The target is the probable ABC transporter ATP-binding protein HI_0664, from Bacillota.

Target sequence: MLDILDETPAVEEVDGKPEIAFTGAEAEHVTFAYGSENILSDVSVQIPQNSVVGIVGRSGSGKSTLLKLLMRFWDVQQGNVKISDTPINQINTANLREMESFVTQETHLFHDSIKNNLRIAKLNAFDEEIEAACKKASVHDFIMTLPQGYDTPVGELGDTLSGGERQRLGLARAFLHEAPFLLLDEPTSNLDSLNEAVILKSLHEEREGKTVVLVSHRQSTMRIADTAYSVEHGRMS

Starting nanobody, numbered sequentially along the chain: QVQLQESGGGLVQPGGSLRLSCAASGSAFIVKLFGWYRQPPGKQREWVATIFENGRTGYADSVKGRFAISRDNAKNTVYLQMNDLKPEDTAVYYCNAYQFDLASWGQGTQVTVSS

Predicted structure:
């Protein structure tokens, strides 16, 4: 069994740098592989502050990996990943964490109340902040139909909680976190067109002051994007 | 995203104790939430305990007062102290970690309580 402290591919915590504000993101000529086979080859993308950038491509094209690099799950050996014109490995880990919100294809709920499932995004959140985030995500009215409202245990919901409602809870987490940079990985791909429309409407209405990058295999999801890139076989166009 | 490795399982007599550990690797970021789940023979996986980054905990009724969950944030490791073990606690125990809206599961460790 490998000692966790001896794993060399893991990124190391950064501290001691001046704190920075988010002003945009980019990848410059990034080539990346988890092992021996390249997942991204010479990928460049610009994500200007206050814009919505879409990345469309088939499953396995590398689009989710690109988001994970922008969150510094791994460092790249070729090319550059930058946040606010700063190499991502030169930004304090805590500072980076506060600048970014991530929404995945399937929102994972843990065994606790709906309220505490939201508090994972902001542990000291007041109830009114939680409610405001849920209203922005169009899930507050649904929660208020439940027997215990926000105190309802997720386990009691059984099959009552639809995929759309799960995703709106995930979006509410992102709104509660209030990061200036929102990263969305296939946010609507498991949803029908009505639930997709609700999610995209929430993102559109709440875009003021935010920078958004979203990846999807669905062209319909790109309708909220100011700029869209295509990715095929790990290459961008 | 994080890789999880459980340890500490084994065979124990009723009334005995075990301490499970689960180390998270592959991330510099503190895990927001750890959980322990278990799967008894022939049954569905069930929740056991949860611990948040700030130390807040929750427990299933069947283990309250007997099990204690704790974490070491510097090591990104979660523990489950299991006391007064009963035959019905026999299961494969899985740790679970939540970070960046992603959930990860370990491979599981077997706990067997029999006389």
């Amino acid at each position: 069994m490998l000692d966790i402290l001896d794993e060399t591919p893991a990124v190391e915590e950064v501290d001691g740098k001046p704190e920075i504000a988010f002003t945009g993101a980019e990848a410059e000529h990034v080539t990346f592989a988890y092992g021996s086979e390249n997942i991204l080859s010479d990928v460049s993308v610009q994500i200007p502050q206050n814009s919505v950038v879409g990345i469309v491509g088939r499953s396995g094209s590398g689009k989710s990996t690109l988001l994970k690099l922008l969150m510094r799950f791994w460092d790249v050996q070729q090319g550059n990943v930058k946040i606010s014109d700063t190499p991502i490995n030169q930004i304090n880990t805590a500072n980076l964490r506060e600048m970014e919100s991530f929404v995945t294809q399937e929102t994972h709920l843990f065994h606790d109340s709906i309220k505490n499932n939201l508090r994972i995004a902001k542990l000291n959140a007041f109830d009114e902040e939680i409610e405001a985030a849920c209203k922005k995500a169009s899930v507050h009215d649904f929660i208020m139909t439940l027997p215990q409202g926000y105190d309802t245990p997720v386990g009691e919901l059984g099959d009552t909680l639809s995929g759309g409602e799960r995703q709106r809870l995930g979006l509410a987490r992102a709104f509660l976190h209030e990061a200036p940079f929102l990263l969305l990985d296939e946010p609507t791909s498991n949803l029908d067109s009505l639930n997709e429309a609700v999610i995209l409407k929430s993102l559109h209405e709440e875009r003021e002051g935010k920078t958004v990058v979203l990846v999807s295999h669905r062209q319909s999801t790109m309708r909220i994007a100011d700029t869209a890139y295509s990715v095929e076989h790990g290459r961008m166009s | 995203q994080v890789q999880l490795q459980e340890s500490g399982g084994g065979l124990v007599q009723p009334g005995g104790s075990l301490r499970l550990s689960c180390a998270a690797s592959g991330s510099a970021f503190i895990v927001k939430l750890f959980g322990w789940y278990r799967q008894p023979p022939g049954k569905q996986r069930e929740w056991v305990a949860t611990i948040f980054e700030n130390g807040r905990t929750g427990y299933a009724d069947s283990v309250k007062g007997r099990f204690a969950i704790s974490r070491d944030n510097a090591k990104n490791t979660v523990y489950l102290q299991m006391n007064d073990l009963k035959p019905e606690d026999t299961a494969v125990y899985y740790c679970n970690a939540y970070q960046f809206d992603l959930a990860s599961w370990g491979q599981g460790t077997q706990v067997t309580v029999s006389s």

Every structure here, and every gain or loss in binding, is a computed estimate rather than a measurement.

The binder is first altered by N54L, and its predicted grip on the target loosens. Position 54 sits in CDR2, where neither asparagine nor leucine makes lasting contact with the target, so the contacts don't explain the loss. The starting design remains the reference, the best design so far and the one the next variant is built on.

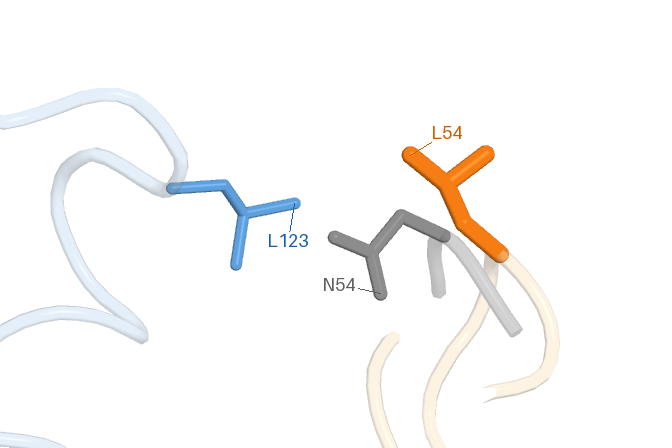
N54L beside target L123, with the old side chain in gray, the new one in orange and the target in blue. In every panel, a dashed line is a polar contact in that particular model; only those that persist from model to model count as bonds in the text.

For the F52Y variant, the computed affinity improves. The CDR2 phenylalanine rests against target F110 and I120. Tyrosine keeps I120 and trades F110 for a hydrogen bond to target D112, while binder F100 picks up target F102. The added hydroxyl probably helps by reaching a polar partner beside a greasy patch. This becomes the reference.

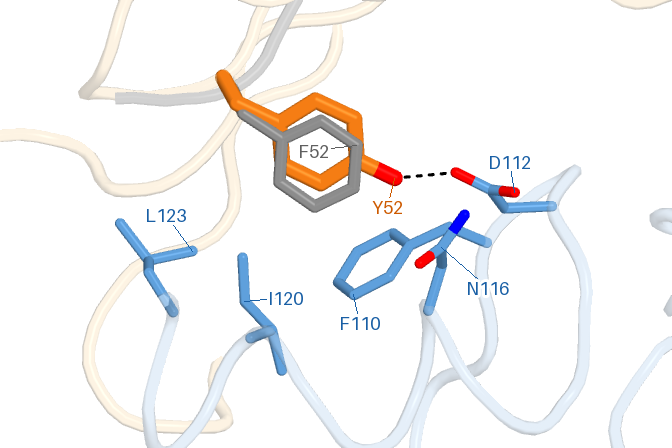
F52Y among target F110, D112, N116, I120 and L123.

Y52F/N54D yields a binder that is predicted to grip less firmly than the reference. The restored phenylalanine lies against target F110 and L123, giving up I120 and the bond to D112. Aspartate at 54 leans on target L123 as asparagine did. The lost hydrogen bond is a plausible cause, though the new charge could also matter.

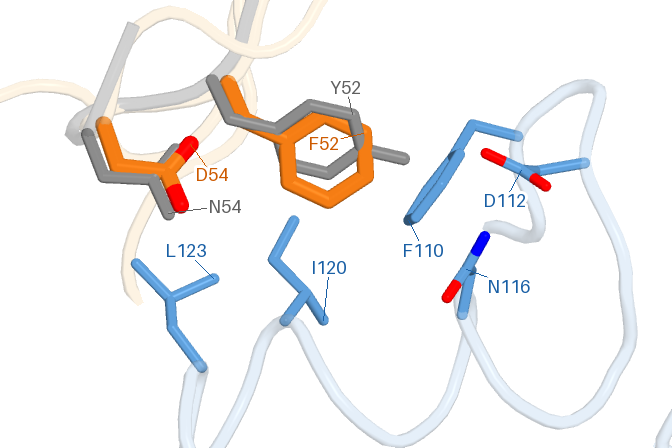
Y52F/N54D with target F110, D112, I120 and L123.

Altering the reference by E53L/A103H weakens its modelled hold. In CDR2, position 53 only grazes target L123 with either side chain. In CDR3, histidine keeps alanine's contact with target H108 and adds a hydrogen bond to the backbone of L109. That looks like a gain, so the contacts leave the decline unexplained.

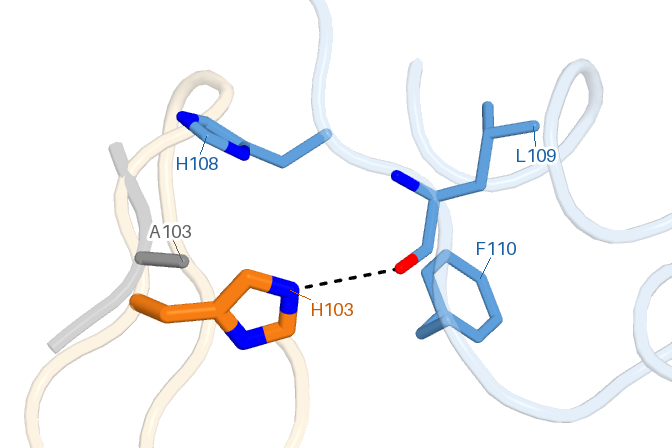
A103H next to target H108, L109 and F110.

For F29Y/Y52L, predicted affinity falls sharply. In CDR1, the new tyrosine stays against target T93 and R97 and hydrogen-bonds to the backbone of M71, but leaves F73. Leucine at 52 loses both target D112 and I120 and finds nothing stable in return. Position 52 may need the reach of an aromatic ring, although this pair cannot separate the two effects.

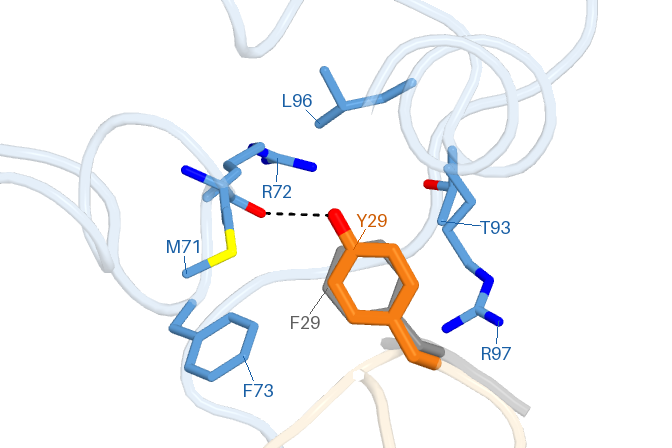
F29Y among target M71, F73, T93 and R97.

Y52F/N54D/Y98F gives a binder expected to hold on more firmly than the reference. In CDR3, Y98 touched target I120 and hydrogen-bonded to R173, whereas F98 nestles against H108, I120 and R173. Binder F52 meets target F110, I120 and L123, and binder R56 exchanges its salt bridge with target D112 for a bond to the L123 backbone.

Because Y52F/N54D lost against this same reference, Y98F is what turns the result around. A ring without a hydroxyl seems to sit better in this partly nonpolar spot. All three swaps carry forward.

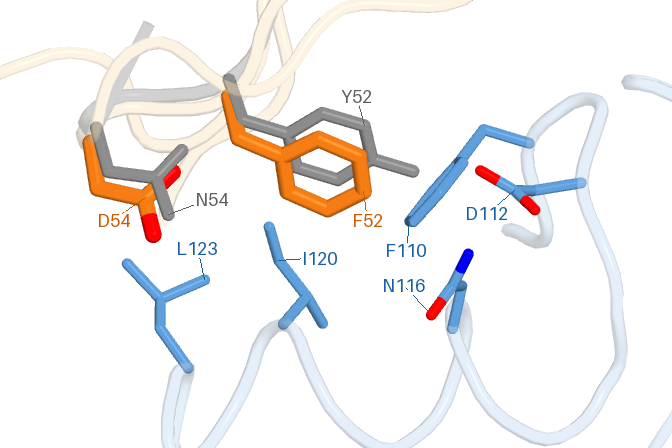
The Y52F and N54D swaps near target F110, D112, I120 and L123.

The binder is next changed by Q99L, which tightens its predicted grip. Neither side chain at this CDR3 position engages the target consistently, but its neighbors adjust: binder F98 gains target F110, and binder F100 gains target R97. Binder F52 also moves from target I120 to N116. The benefit may be indirect, through the shape of the loop. L99 joins the reference.

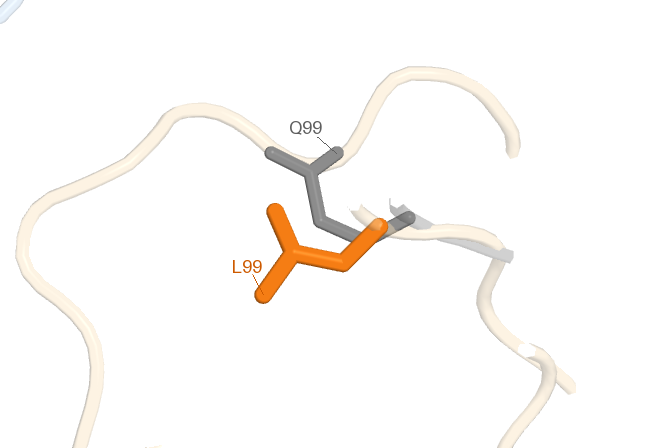
Q99L, with no target residue close enough to draw.

With G26V, the computed affinity declines. The CDR1 glycine brushes target A10, V11 and F73, while valine has no settled partner. Binder S27 gains a hydrogen bond to the backbone of target V11, but binder A28 loses target E12 and E13, and binder F52 loses target N116. A branched residue may restrict a backbone shape that glycine allows.

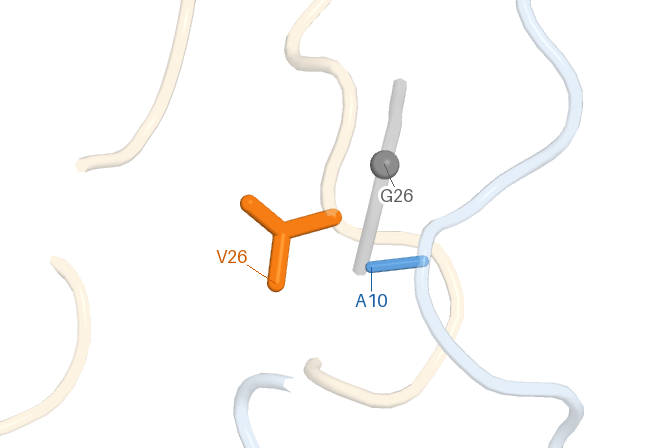
G26V beside target A10.

F29Y on its own yields a binder predicted to grip less firmly than the reference. Phenylalanine lies against target T93, L96 and R97. Tyrosine drops L96 and hydrogen-bonds to the backbone of target R72, while binder A28 loses target E12. In this setting, the new bond apparently fails to repay the lost packing.

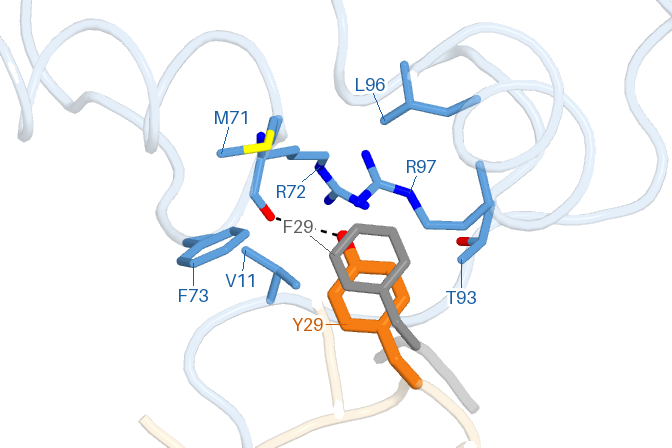
F29Y with target R72, T93, L96, R97 and their neighbors.

Introducing L102K greatly loosens the modelled grip. This CDR3 leucine is tucked against target F73, F102 and T104. With lysine, the binder cannot be placed reliably, so there are no new contacts to interpret. The likely trouble is the cost of pushing a charged group into a patch formed largely by aromatic rings.

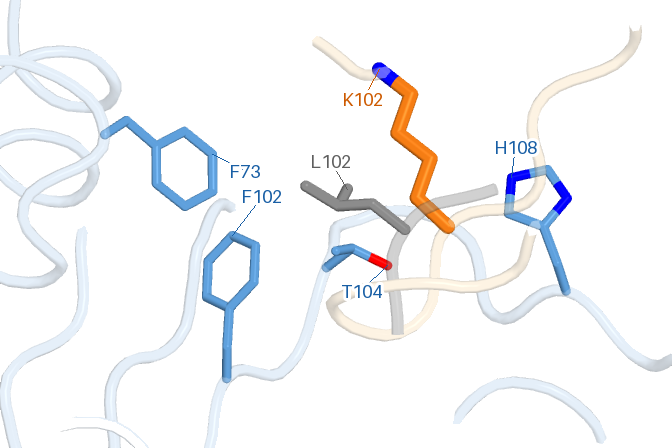
Binder swap L102K with target F73, F102, T104 and H108.

For G26R/S27T/D101A, predicted affinity drops. Both CDR1 positions lose their light touch on target A10 and V11, and the arginine merely skims I4. In CDR3, alanine touches target F102 but cannot replace the aspartate's salt bridge with R173. Binder F98 also loses target F110, though some packing is gained elsewhere. The missing bridge is a reasonable suspect, but no swap is isolated.

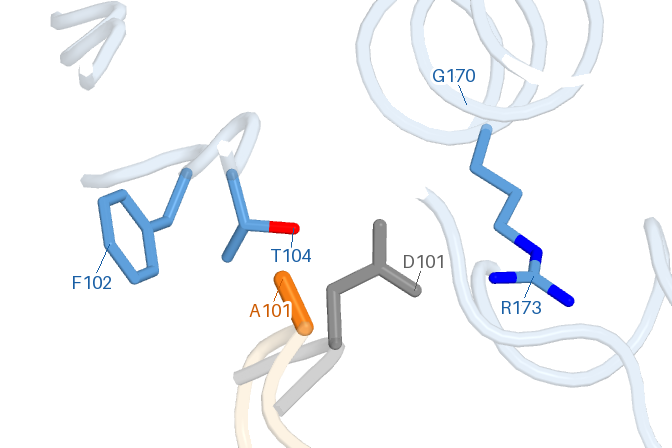
D101A near target F102, T104, G170 and R173.

G58N produces a binder that is modelled to grip more firmly than the reference. The CDR2 glycine has no regular partner, and asparagine only just reaches target D112. Over in CDR3, binder D101 gains a hydrogen bond to target T104. With so little direct contact, the gain may come from a subtle change in how the binder sits. The swap is kept.

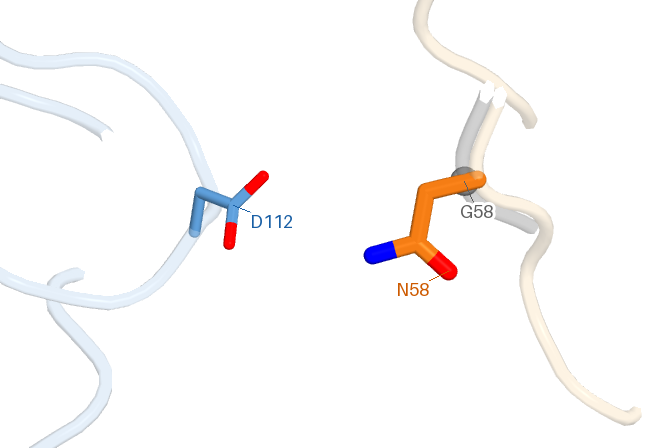
G58N beside target D112.

The binder is altered by L33E, and its predicted hold becomes much weaker. The CDR1 leucine spans target F110 and I120, while glutamate keeps only F110. Other CDR1 residues lose target V11, F73 and R97 contacts, and new CDR2 links to target H111 and D112 do not compensate. A carboxylate probably pays heavily for shedding water against this hydrophobic surface.

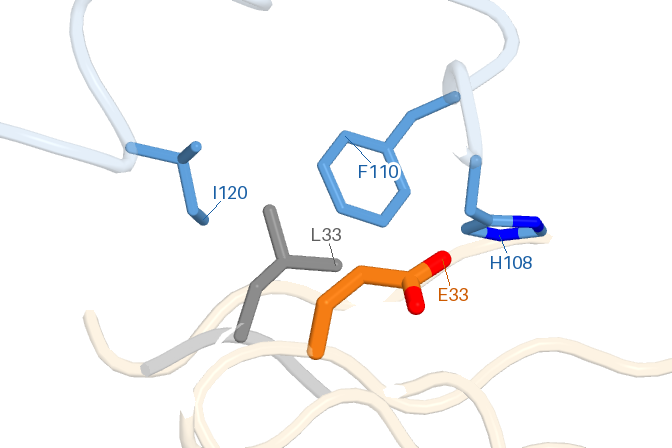
L33E with target H108, F110 and I120.

For F29E/D101N, the computed affinity declines steeply. Binder F29 fits among target M71, F73, T93, L96 and R97. Glutamate forms a salt bridge with R97 but otherwise retains only T93. Asparagine at 101 gives up target T104 and the R173 salt bridge for a bond to the F102 backbone, and the whole binder shifts. Lost aromatic packing and lost charge pairing may both contribute.

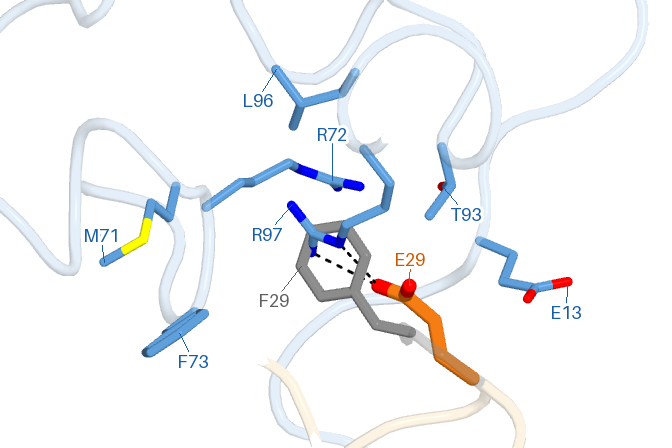
F29E among target M71, F73, T93, L96 and R97.

F29Y/V31I yields a binder expected to grip more firmly than the reference. Tyrosine hydrogen-bonds to the backbone of target M71 while keeping F73, T93 and R97. Position 31 stays off the target with either side chain, but the backbone of binder I30 now bonds to target R97. Binder K32 no longer crowds that arginine with a like charge, and framework Y37 meets target H111.

F29Y alone lost earlier, so isoleucine may help CDR1 accommodate the tyrosine, although G58N has also arrived since then. The pair enters the reference together.

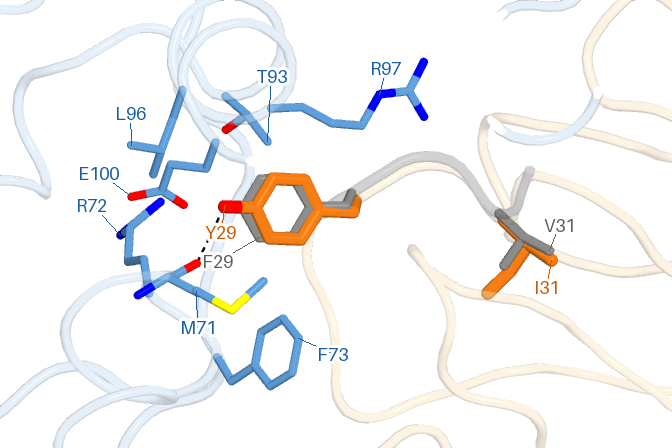
F29Y/V31I with target M71, F73, T93, R97 and nearby residues.

Changing the binder by D101N loosens its predicted grip. Asparagine hydrogen-bonds to target R173 and the backbone of F102, but the salt bridge is gone. CDR1 also rearranges, losing its bonds to target M71 and R97 while gaining one to R72. Since the two side chains are nearly the same size, the negative charge appears to be what matters.

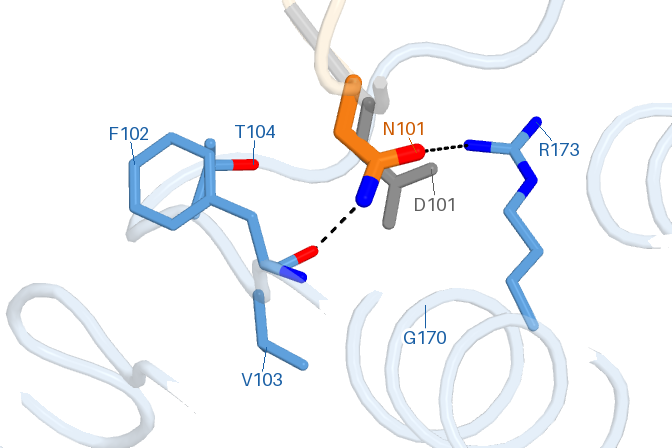
D101N near target F102, T104 and R173.

For A28V/E53F/R56E, modelled affinity falls a long way. Valine loses alanine's packing against target V11 and E12 and only grazes E13. Phenylalanine at 53 forfeits a salt bridge with target R97. Glutamate at 56 pairs with target R119, replacing hydrogen bonds to N124 and the L123 backbone. Any of these losses could contribute, and the reference stands.

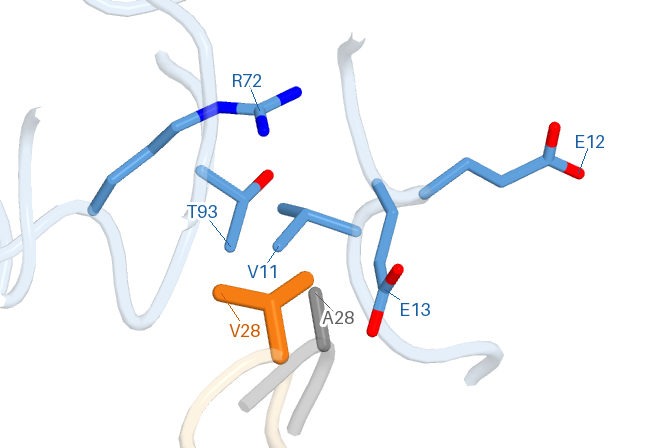
A28V beside target V11, E12 and E13.

The best design overall is therefore the F29Y/V31I variant, which differs from the start by F29Y/V31I/N54D/G58N/Y98F/Q99L. It is predicted to bind far better than the starting nanobody, and its interface is modelled with confidence.

Final sequence: QVQLQESGGGLVQPGGSLRLSCAASGSAYIIKLFGWYRQPPGKQREWVATIFEDGRTNYADSVKGRFAISRDNAKNTVYLQMNDLKPEDTAVYYCNAFLFDLASWGQGTQVTVSS

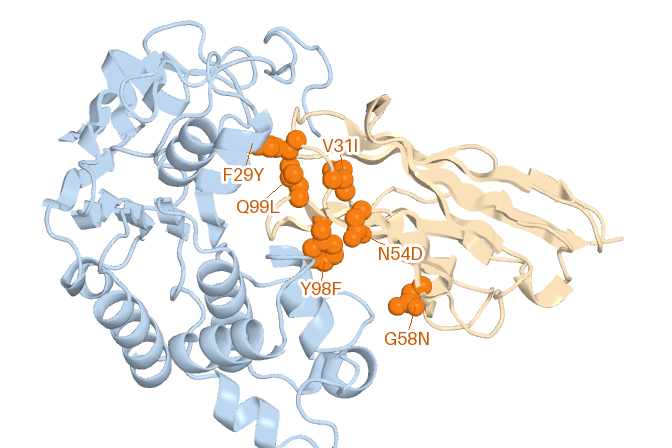
The final complex, with the target in pale blue, the binder in pale orange and the side chains that differ from the start as orange spheres.

Against this target, the predictions favor hydrophobic side chains on two patches. Around target F110, I120 and L123, they favor binder L33, phenylalanine over tyrosine at 98, and an aromatic ring at 52. Around target F73, R97 and F102, the interface rests on binder L102, the unvaried F100 and a ring at 29, where tyrosine came out ahead only alongside I31.

Among the polar contacts, the best supported is the salt bridge from binder D101 to target R173, for which a neutral amide is a poorer substitute. Binder E53 pairs with target R97, binder R56 bonds to target L123 and N124, and the small A28 fits against target V11 and E12, though these three were only changed together. At the margins, the predictions prefer glycine at binder position 26, asparagine at 58 and leucine at 99, perhaps for their effect on loop shape.

The predictions argue against putting charge on the hydrophobic anchors at binder positions 33, 102 and probably 29, and against removing it from 101. They also caution against judging a swap by a new hydrogen bond or salt bridge alone, since several variants gained one, gave up packing, and were predicted to bind more weakly.